The target is a pentapeptide repeat-containing protein from Streptophytina, or possibly one domain of it.

Target sequence: MSGANFDNADLTEVVMSKAYAVGASFRGADFTNSVLDRVLFNEADLTGASFRNAVLSASTFNDANLTDTIFEDALIGYVDVQKLCRNTTLGEFTRLELGCK

Starting binder, a nanobody: QVQLVESGGGLVQPGGSLRLSCAASGSNFSSSIMGWYRQAPGKQRELVAHILSDGSTYYADSVKGRFTISRDNAKNTVYLQMNSLKPEDTAVYYCNERALRLDEDTGLLRVSAQSWGQGTQVTVSS

Modelled complex:
């Protein structure tokens, strides 16, 4: 799925453990209730994507576009939250939800 | 775990005022997003106001200018000052907290986890 376009895709409840999604486009994609452990979202466009209630343990987002990305009820490792907080595309509300400084 | 206890509800005449309080325990209050919701009989629960950890506020249009949300982080308490009350404001008012919370079953952090109070009745009637 690397470099693929999944804009506005209904990916609810998908199980994509260990997926290689580097540089893919997921603008507005719906990952609600998905299991996404150990997924590489590096450099992906996740603008407006929803990870509501998703499991994101050990998934990476280096250089991803997280503008308007929803993380409500998502499960994320402590170290991964700290890495997300360094992403400058996070909105102010999302930074507060993640406990960023 | 997190407990939210509302107080200050009651019966009041139109045009009157009430001040609701919500005391939080078992939470990292200063980092949380606090809100007031209300539910009238036969209606869906609706957001009334919320206050972010940085002090920014939002109000539903129906209460803007009449209600004021505030927080006291030293007392772990959020308030709703309700002025110029109308019969339409009659509802059960619920305190809500959103916070980053350790999920003990997985050891992961749950983002924006919600907790709810039991509610306090506000009745505006002549």
């Amino acid at each position: 799925m690397s470099g693929a376009n999944f804009d506005n895709a209904d990916l609810t409840e998908v199980v994509m453990s260990k997926a290689y999604a580097v540089g893919a486009s997921f603008r507005g994609a719906d990952f609600t209730n998905s299991v996404l452990d150990r997924v590489l979202f590096n450099e992906a466009d996740l603008t407006g994507a929803s990870f509501r209630n998703a499991v994101l343990s050990a998934s990476t987002f280096n250089d991803a576009n997280l503008t308007d990305t929803i993380f409500e009820d998502a499960l994320i490792g402590y170290v991964d939250v700290q890495k997300l907080c360094r992403n400058t595309t996070l909105g102010e509300f999302t930074r507060l939800e993640l406990g960023c400084k | 775990q997190v407990q939210l206890v509302e107080s200050g509800g009651g019966l009041v005449q139109p045009g009157g005022s009430l001040r609701l309080s919500c005391a939080a325990s078992g939470s990292n209050f200063s980092s949380s997003i606090m809100g007031w919701y209300r539910q009238a009989p036969g209606k869906q629960r609706e957001l009334v106001a919320h206050i972010l950890s940085d002090g920014s506020t939002y109000y539903a249009d129906s209460v803007k200018g009449r209600f004021t949300i505030s927080r006291d982080n030293a007392k772990n308490t959020v308030y709703l000052q309700m002025n110029s009350l109308k019969p339409e404001d009659t509802a059960v008012y619920y305190c809500n907290e959103r916070a980053l919370r350790l999920d003990e079953d997985t050891g992961l952090l749950r983002v924006s986890a919600q907790s709810w109070g039991q509610g306090t009745q506000v009745t505006v009637s002549s």

The site includes a target strand running from Asp73 to Ile76, the loop residues Phe71 and Glu72 just before it, and a helical stretch bearing Glu92, Phe93, Leu96, Glu97 and Leu98. Numbering is sequential along each chain and follows no antibody scheme. All structures and outcomes here are computed, and none has been measured. Each mutant is made from the working design, the best so far, and compared with it.

V111T/A113L alters the binder's CDR3 loop. Val111 rests against target Phe71, Ile76, Glu97 and Leu98 and pairs its backbone with Asp73 and Ala74, while binder Ala113 grazes target Asp73. Is this mutant predicted to be a stronger binder or a weaker one?

Result: A far weaker one, with no reliable placement on the target. Threonine may put a hydroxyl where a nonpolar group is needed, though the larger leucine could also contribute.

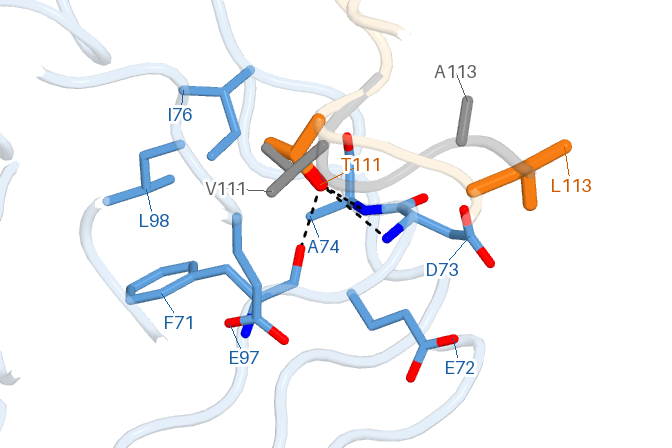
V111T/A113L, with old side chains gray, new ones orange and target residues blue, including Phe71, Asp73 and Leu98. Here and below, any dashes link polar atoms that lie close in one sampled model; the text counts only contacts that most of the models share.

In S31N/D54I/S112L, binder Ser31 has no lasting contact, Asp54 lies near the like-charged target Glu92, and Ser112 sits against target Glu72 and Glu97, hydrogen-bonding to the latter. If built, would this mutant beat the working design?

Result: Probably not; it is predicted to fall far short, and its position is uncertain. Any relief of charge repulsion may be outweighed by placing a greasy leucine between acidic side chains.

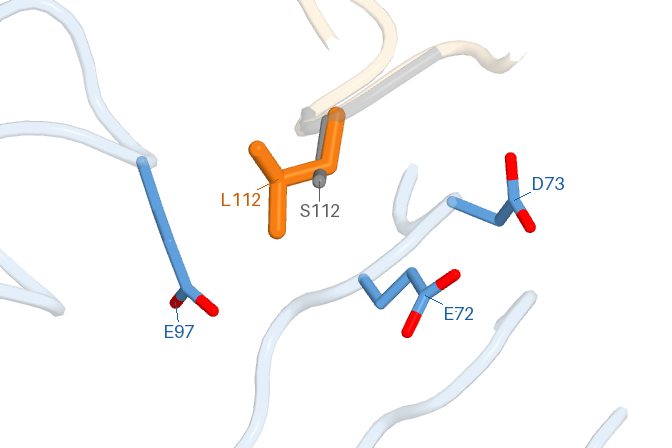
S112L beside target Glu72, Asp73 and Glu97.

S31D/L100P/S112N replaces the same serines along with binder Leu100, which brushes target Glu97, Leu98 and Gly99. Which direction does predicted binding move?

Result: Sharply downward, leaving no dependable complex to inspect. Proline restricts the backbone and might distort CDR3, but this mutant alone cannot separate the substitutions.

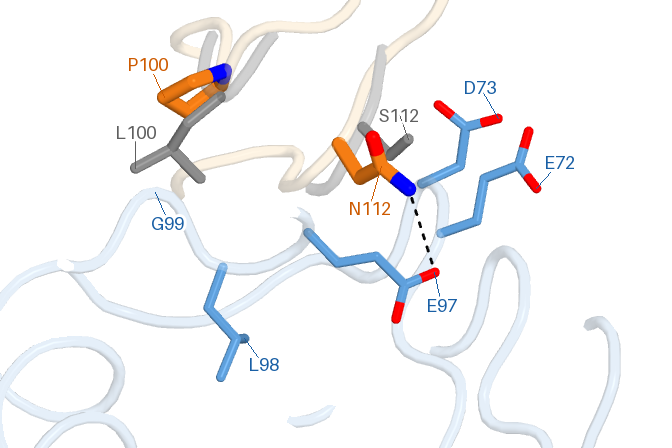
L100P/S112N near target Glu72, Glu97, Leu98 and Gly99.

L102V/V111I/S112F changes binder Leu102, which has no regular partner, and enlarges both Val111, against target Phe71 and Leu98, and Ser112, between the target glutamates. Should we expect a stronger binder or a weaker one?

Result: A much weaker one is predicted, with no trustworthy binding position. Extra bulk at 111 and 112 may keep the loop from reaching the target strand.

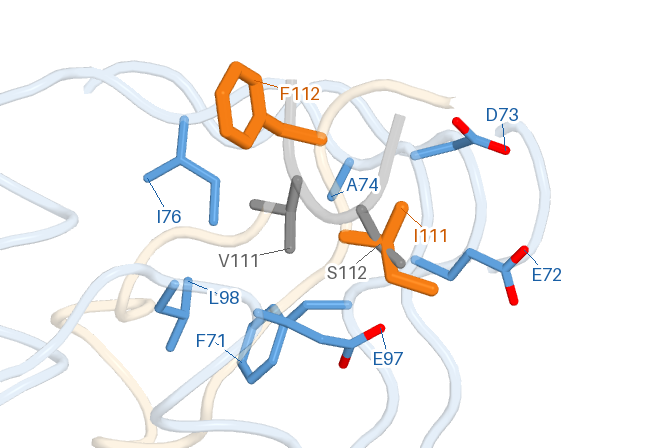
V111I/S112F laid onto the working design's pose, with target Phe71, Glu72, Glu97 and Leu98.

S31D/L100I/S112N again replaces the binder's unengaged Ser31, loosely touching Leu100 and hydrogen-bonding Ser112. Would it outdo the working design?

Result: Probably not; they are predicted to be about even, so the starting design stays. Binder Ile100 packs against target Leu98, while Asn112 keeps the serine's contacts and adds a backbone hydrogen bond to target Asp73. Only position 100 differs from S31D/L100P/S112N, which points to proline as that mutant's problem.

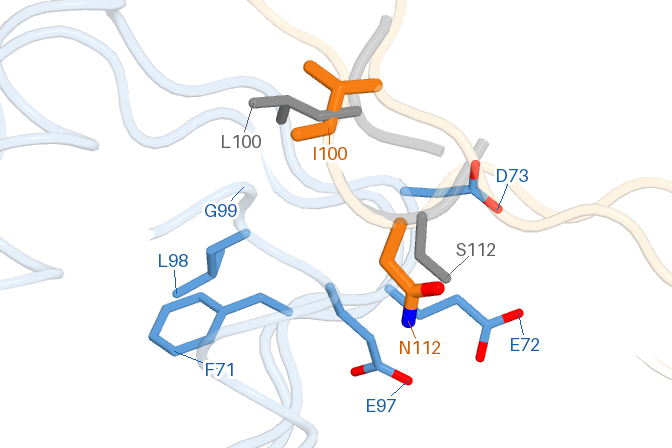
L100I/S112N with target Glu72, Asp73, Glu97 and Leu98.

L109M/V111S/Q114N changes binder Val111 in its nonpolar patch, along with Leu109, which pairs backbones with target Ile76 and leans on Tyr78, and binder Gln114, which hydrogen-bonds to target Glu72. Which way does computed binding go?

Result: Downward. The nanobody adopts a different pose, with Met109 bonding to the backbone of target Val15, Ser111 bonding to target Glu13, and Asn114 left without a steady partner. Losing the valine's nonpolar packing may release the loop from its original site.

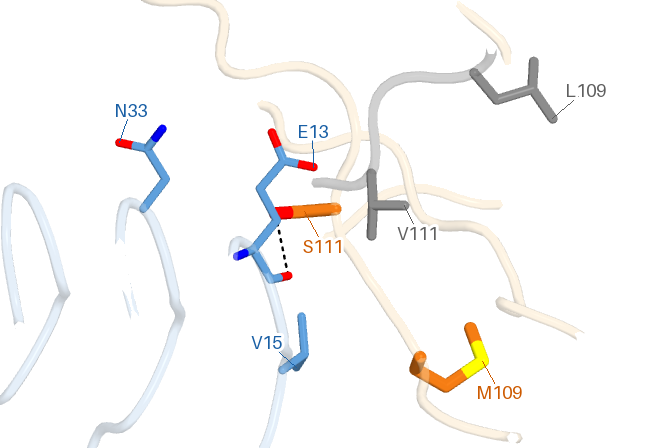
L109M/V111S near target Glu13, Val15 and Asn33, with the working design laid onto the mutant's pose.

L52I/L100I swaps leucines for their isomer. Binder Leu52, in CDR2, lies against target Phe93 and Leu96, while Leu100 only skims the end of the target helix. Does the model make this a stronger binder or a weaker one?

Result: A stronger one, and it becomes the working design. Ile52 keeps only target Leu96, Ile100 settles against target Leu98, and binder Ser112 gains a backbone hydrogen bond to target Asp73. Isoleucine may seat CDR3 better, but L100I also appeared in the mutant that tied, so it cannot take sole credit.

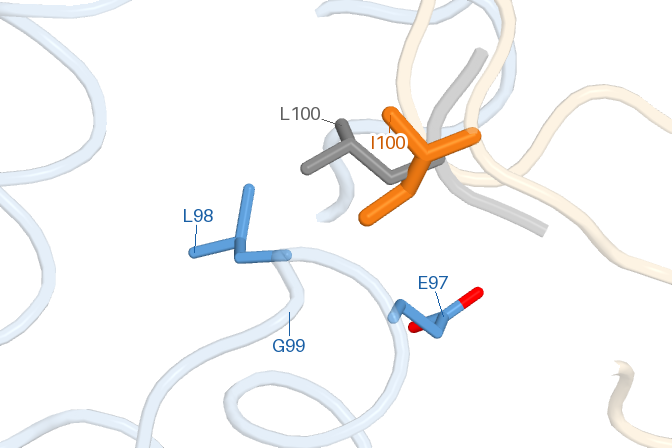
L100I beside target Glu97, Leu98 and Gly99.

H50M/R110H replaces binder His50, which touches target Phe93, and binder Arg110, which lies along target Asp73 and Leu75 and hydrogen-bonds to Asn53 and the Asp73 backbone. Would this mutant bind better than the working design?

Result: Probably not; the prediction is far worse. Met50 still meets target Phe93, but His110 retains only target Leu75. Histidine is likely too short to reproduce the arginine's hydrogen bonds.

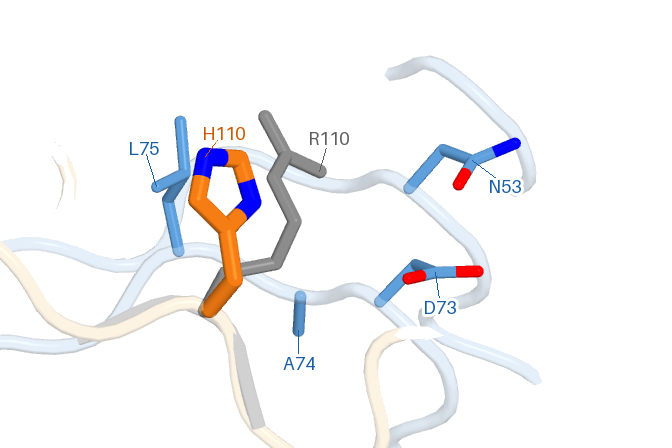
R110H with target Asn53, Asp73, Ala74 and Leu75.

S112N/Q114K alters binder Ser112, bonded to target Asp73 and Glu97, and Gln114, bonded to target Glu72. Where does predicted binding head?

Result: Downward. Asn112 adds a backbone bond to target Glu97, and Lys114 forms a salt bridge with target Glu72, while binder Arg98 loses its own bridge to that glutamate. The new ion pair may merely replace an old one, and the contacts do not clearly explain the decline.

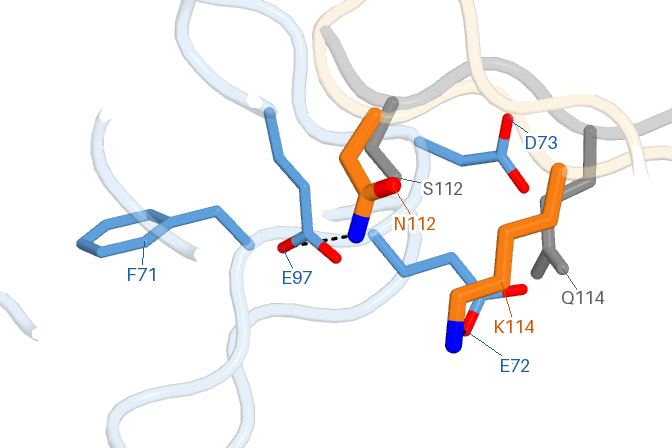
S112N/Q114K near target Glu72, Asp73 and Glu97.

I33P/S112G/A113I reaches into CDR1, where binder Ile33 contacts target Phe93, Leu96 and Glu97. It also removes the Ser112 side chain from between the target glutamates and enlarges Ala113, at the fringe of target Asp73. Is the modelled binder stronger or weaker?

Result: Stronger, and all three substitutions are carried forward. Pro33 touches target Leu96, Gly112 bonds backbone to backbone with target Glu97, and Ile113 remains peripheral. Binder His50 and Arg98 now meet target Leu96, and binder Tyr58 meets target Glu92, although Arg98 loses its salt bridge. Glycine may let the nanobody settle differently against the helix, but its effect is not isolated.

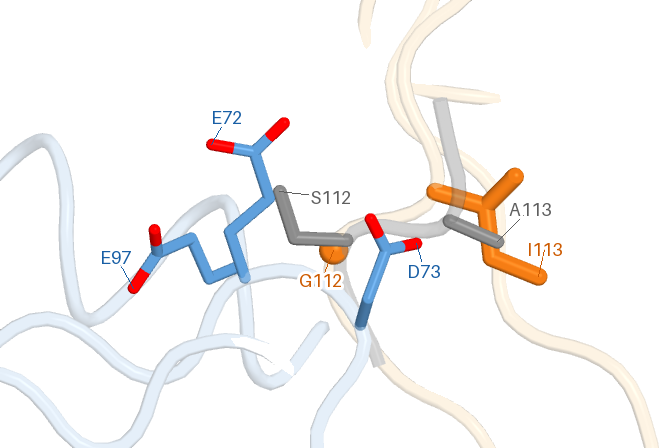
S112G/A113I beside target Glu72, Asp73 and Glu97.

I113A/Q114R trims binder Ile113, which hardly reaches target Asp73, and replaces Gln114, which touches and hydrogen-bonds to target Glu72. Assuming it were built, would it surpass the working design?

Result: Probably not; it is expected to trail by a wide margin. Ala113 stays peripheral and Arg114 forms salt bridges with target Glu72 and Glu97, so the contacts leave the loss unexplained. As with lysine here, the cost of stripping water from charged groups may exceed the reward for pairing them.

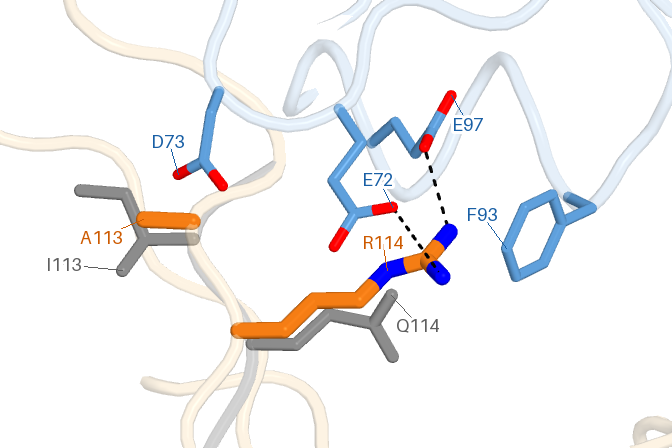
I113A/Q114R with target Glu72, Asp73, Phe93 and Glu97.

R98W/V111I/G112R enlarges binder Arg98, on target Leu96; Val111, now against target Phe71, Ala74 and Leu98; and Gly112, bonded to target Glu97. Which direction does modelled binding take?

Result: Steeply downward, and no convincing complex emerges. Crowding is a plausible cause, as with the earlier mutant that enlarged both 111 and 112.

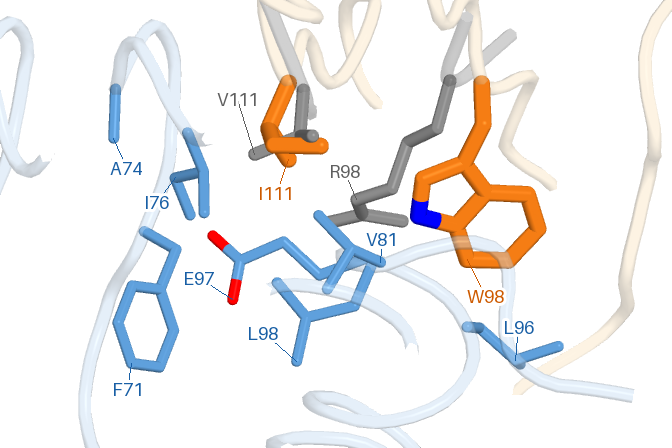
R98W/V111I among target Phe71, Ala74, Leu96 and Leu98.

L108I/L109S/V111L changes the binder's nonpolar run along the strand: Leu108 on target Leu75 and Ile76, Leu109 on target Tyr78, and Val111 by target Phe71. Which better describes the prediction, stronger or weaker?

Result: Far weaker, with no well-defined pose. Serine gives up nonpolar surface, and leucine may fit poorly in the valine's space, though the blame cannot be divided.

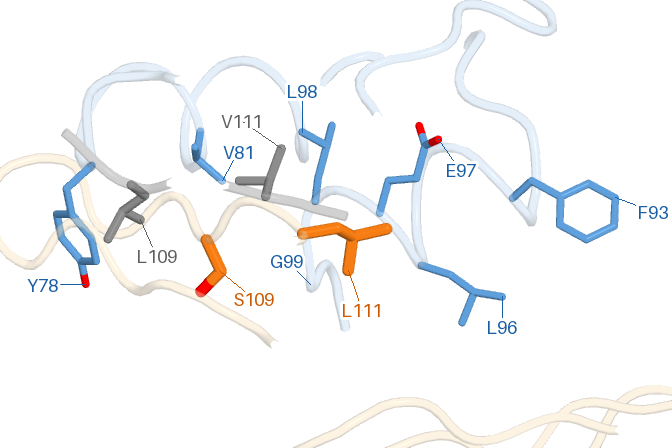
L109S/V111L laid onto the working design's pose, with target Tyr78, Val81, Phe93 and Leu98.

P33A/Y58E/D105S replaces binder Pro33, on target Leu96; Tyr58, on target Glu92; and Asp105, which makes no persistent contact. Would this mutant beat the working design?

Result: Most likely, yes; it is predicted to bind better and becomes the working design. Ala33 and Glu58 only graze the old partners, and Ser105 stays unengaged. The contacts do not account for the gain, especially as Glu58 brings a negative charge near target Glu92.

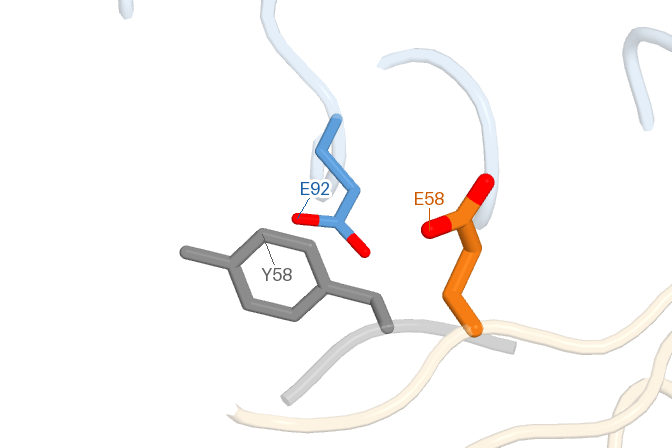
Y58E beside target Glu92.

L108I/R110S reshapes binder Leu108, against target Leu75 and Ile76, and shortens Arg110, bonded to target Asn53 and Asp73. Which way does predicted binding shift?

Result: Far downward. Ile108 keeps target Leu75 and trades Ile76 for Ser57, while binder Ser110 scarcely reaches the strand. New contacts with target Tyr78 and Val81 do not compensate. As with histidine at 110, losing the arginine's hydrogen bonds is a likely cause.

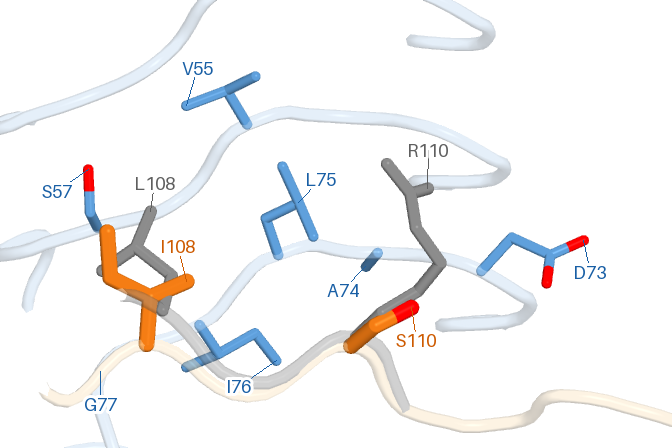
L108I/R110S with target Ser57, Asp73, Leu75 and Ile76.

R98Y/L109I/G112F puts rings in place of binder Arg98, on target Leu96, and Gly112, by target Glu97, and alters Leu109, on target Tyr78. Is the computed binding stronger or weaker?

Result: Much weaker, and the nanobody cannot be placed with confidence. Phenylalanine at 112 may obstruct the close backbone approach, though the other substitutions could matter too.

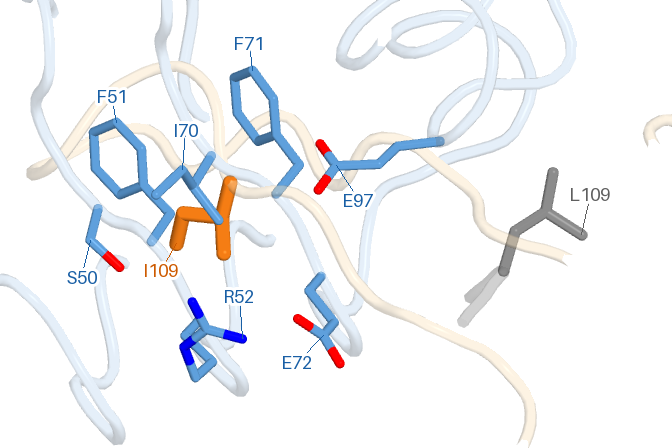
L109I laid onto the working design's pose, with target Arg52, Phe71, Glu72 and Glu97.

The best design overall is the one reached with P33A/Y58E/D105S. Relative to the start it carries I33A/L52I/Y58E/L100I/D105S/S112G/A113I, and it is predicted to bind far better, with a confidently modelled interface.

Final sequence: QVQLVESGGGLVQPGGSLRLSCAASGSNFSSSAMGWYRQAPGKQRELVAHIISDGSTEYADSVKGRFTISRDNAKNTVYLQMNSLKPEDTAVYYCNERAIRLDESTGLLRVGIQSWGQGTQVTVSS

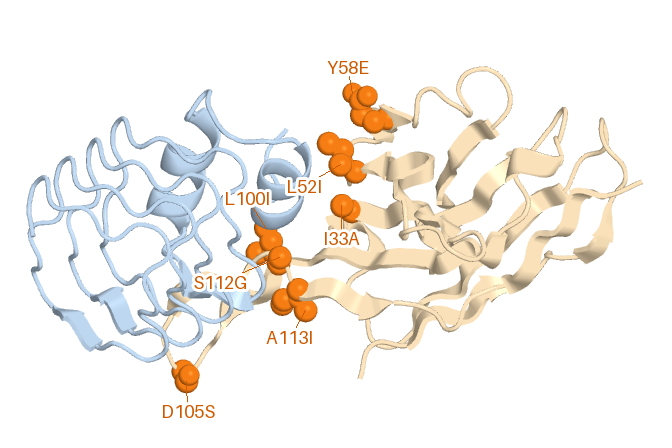
The whole final complex, with the target pale blue, the binder pale orange and side chains that differ from the start as orange spheres.

What, then, does this target want from a binder? The predictions favor a CDR3 whose backbone bonds to the target strand through positions 109 and 111, and to target Glu97 through 112. They favor keeping valine at 111 against target Phe71, Ala74 and Leu98, leucines at 108 and 109 over target Leu75, Ile76 and Tyr78, and a long, hydrogen-bonding arginine at 110. On the helix, binder Tyr37 and Leu47 cover target Phe93, binder His50 and Arg98 meet target Leu96, and binder Ile100 meets target Leu98. His50 also hydrogen-bonds to target Glu92.

Glycine or a small polar residue suits binder position 112, and neutral glutamine suits 114. The predictions disfavor proline at 100, large side chains at 112, shorter ones at 110, polar or larger replacements at 111, and positive charge at 114, even when it forms a salt bridge. Because the substitutions came in groups, most of these preferences are inferred from recurring patterns.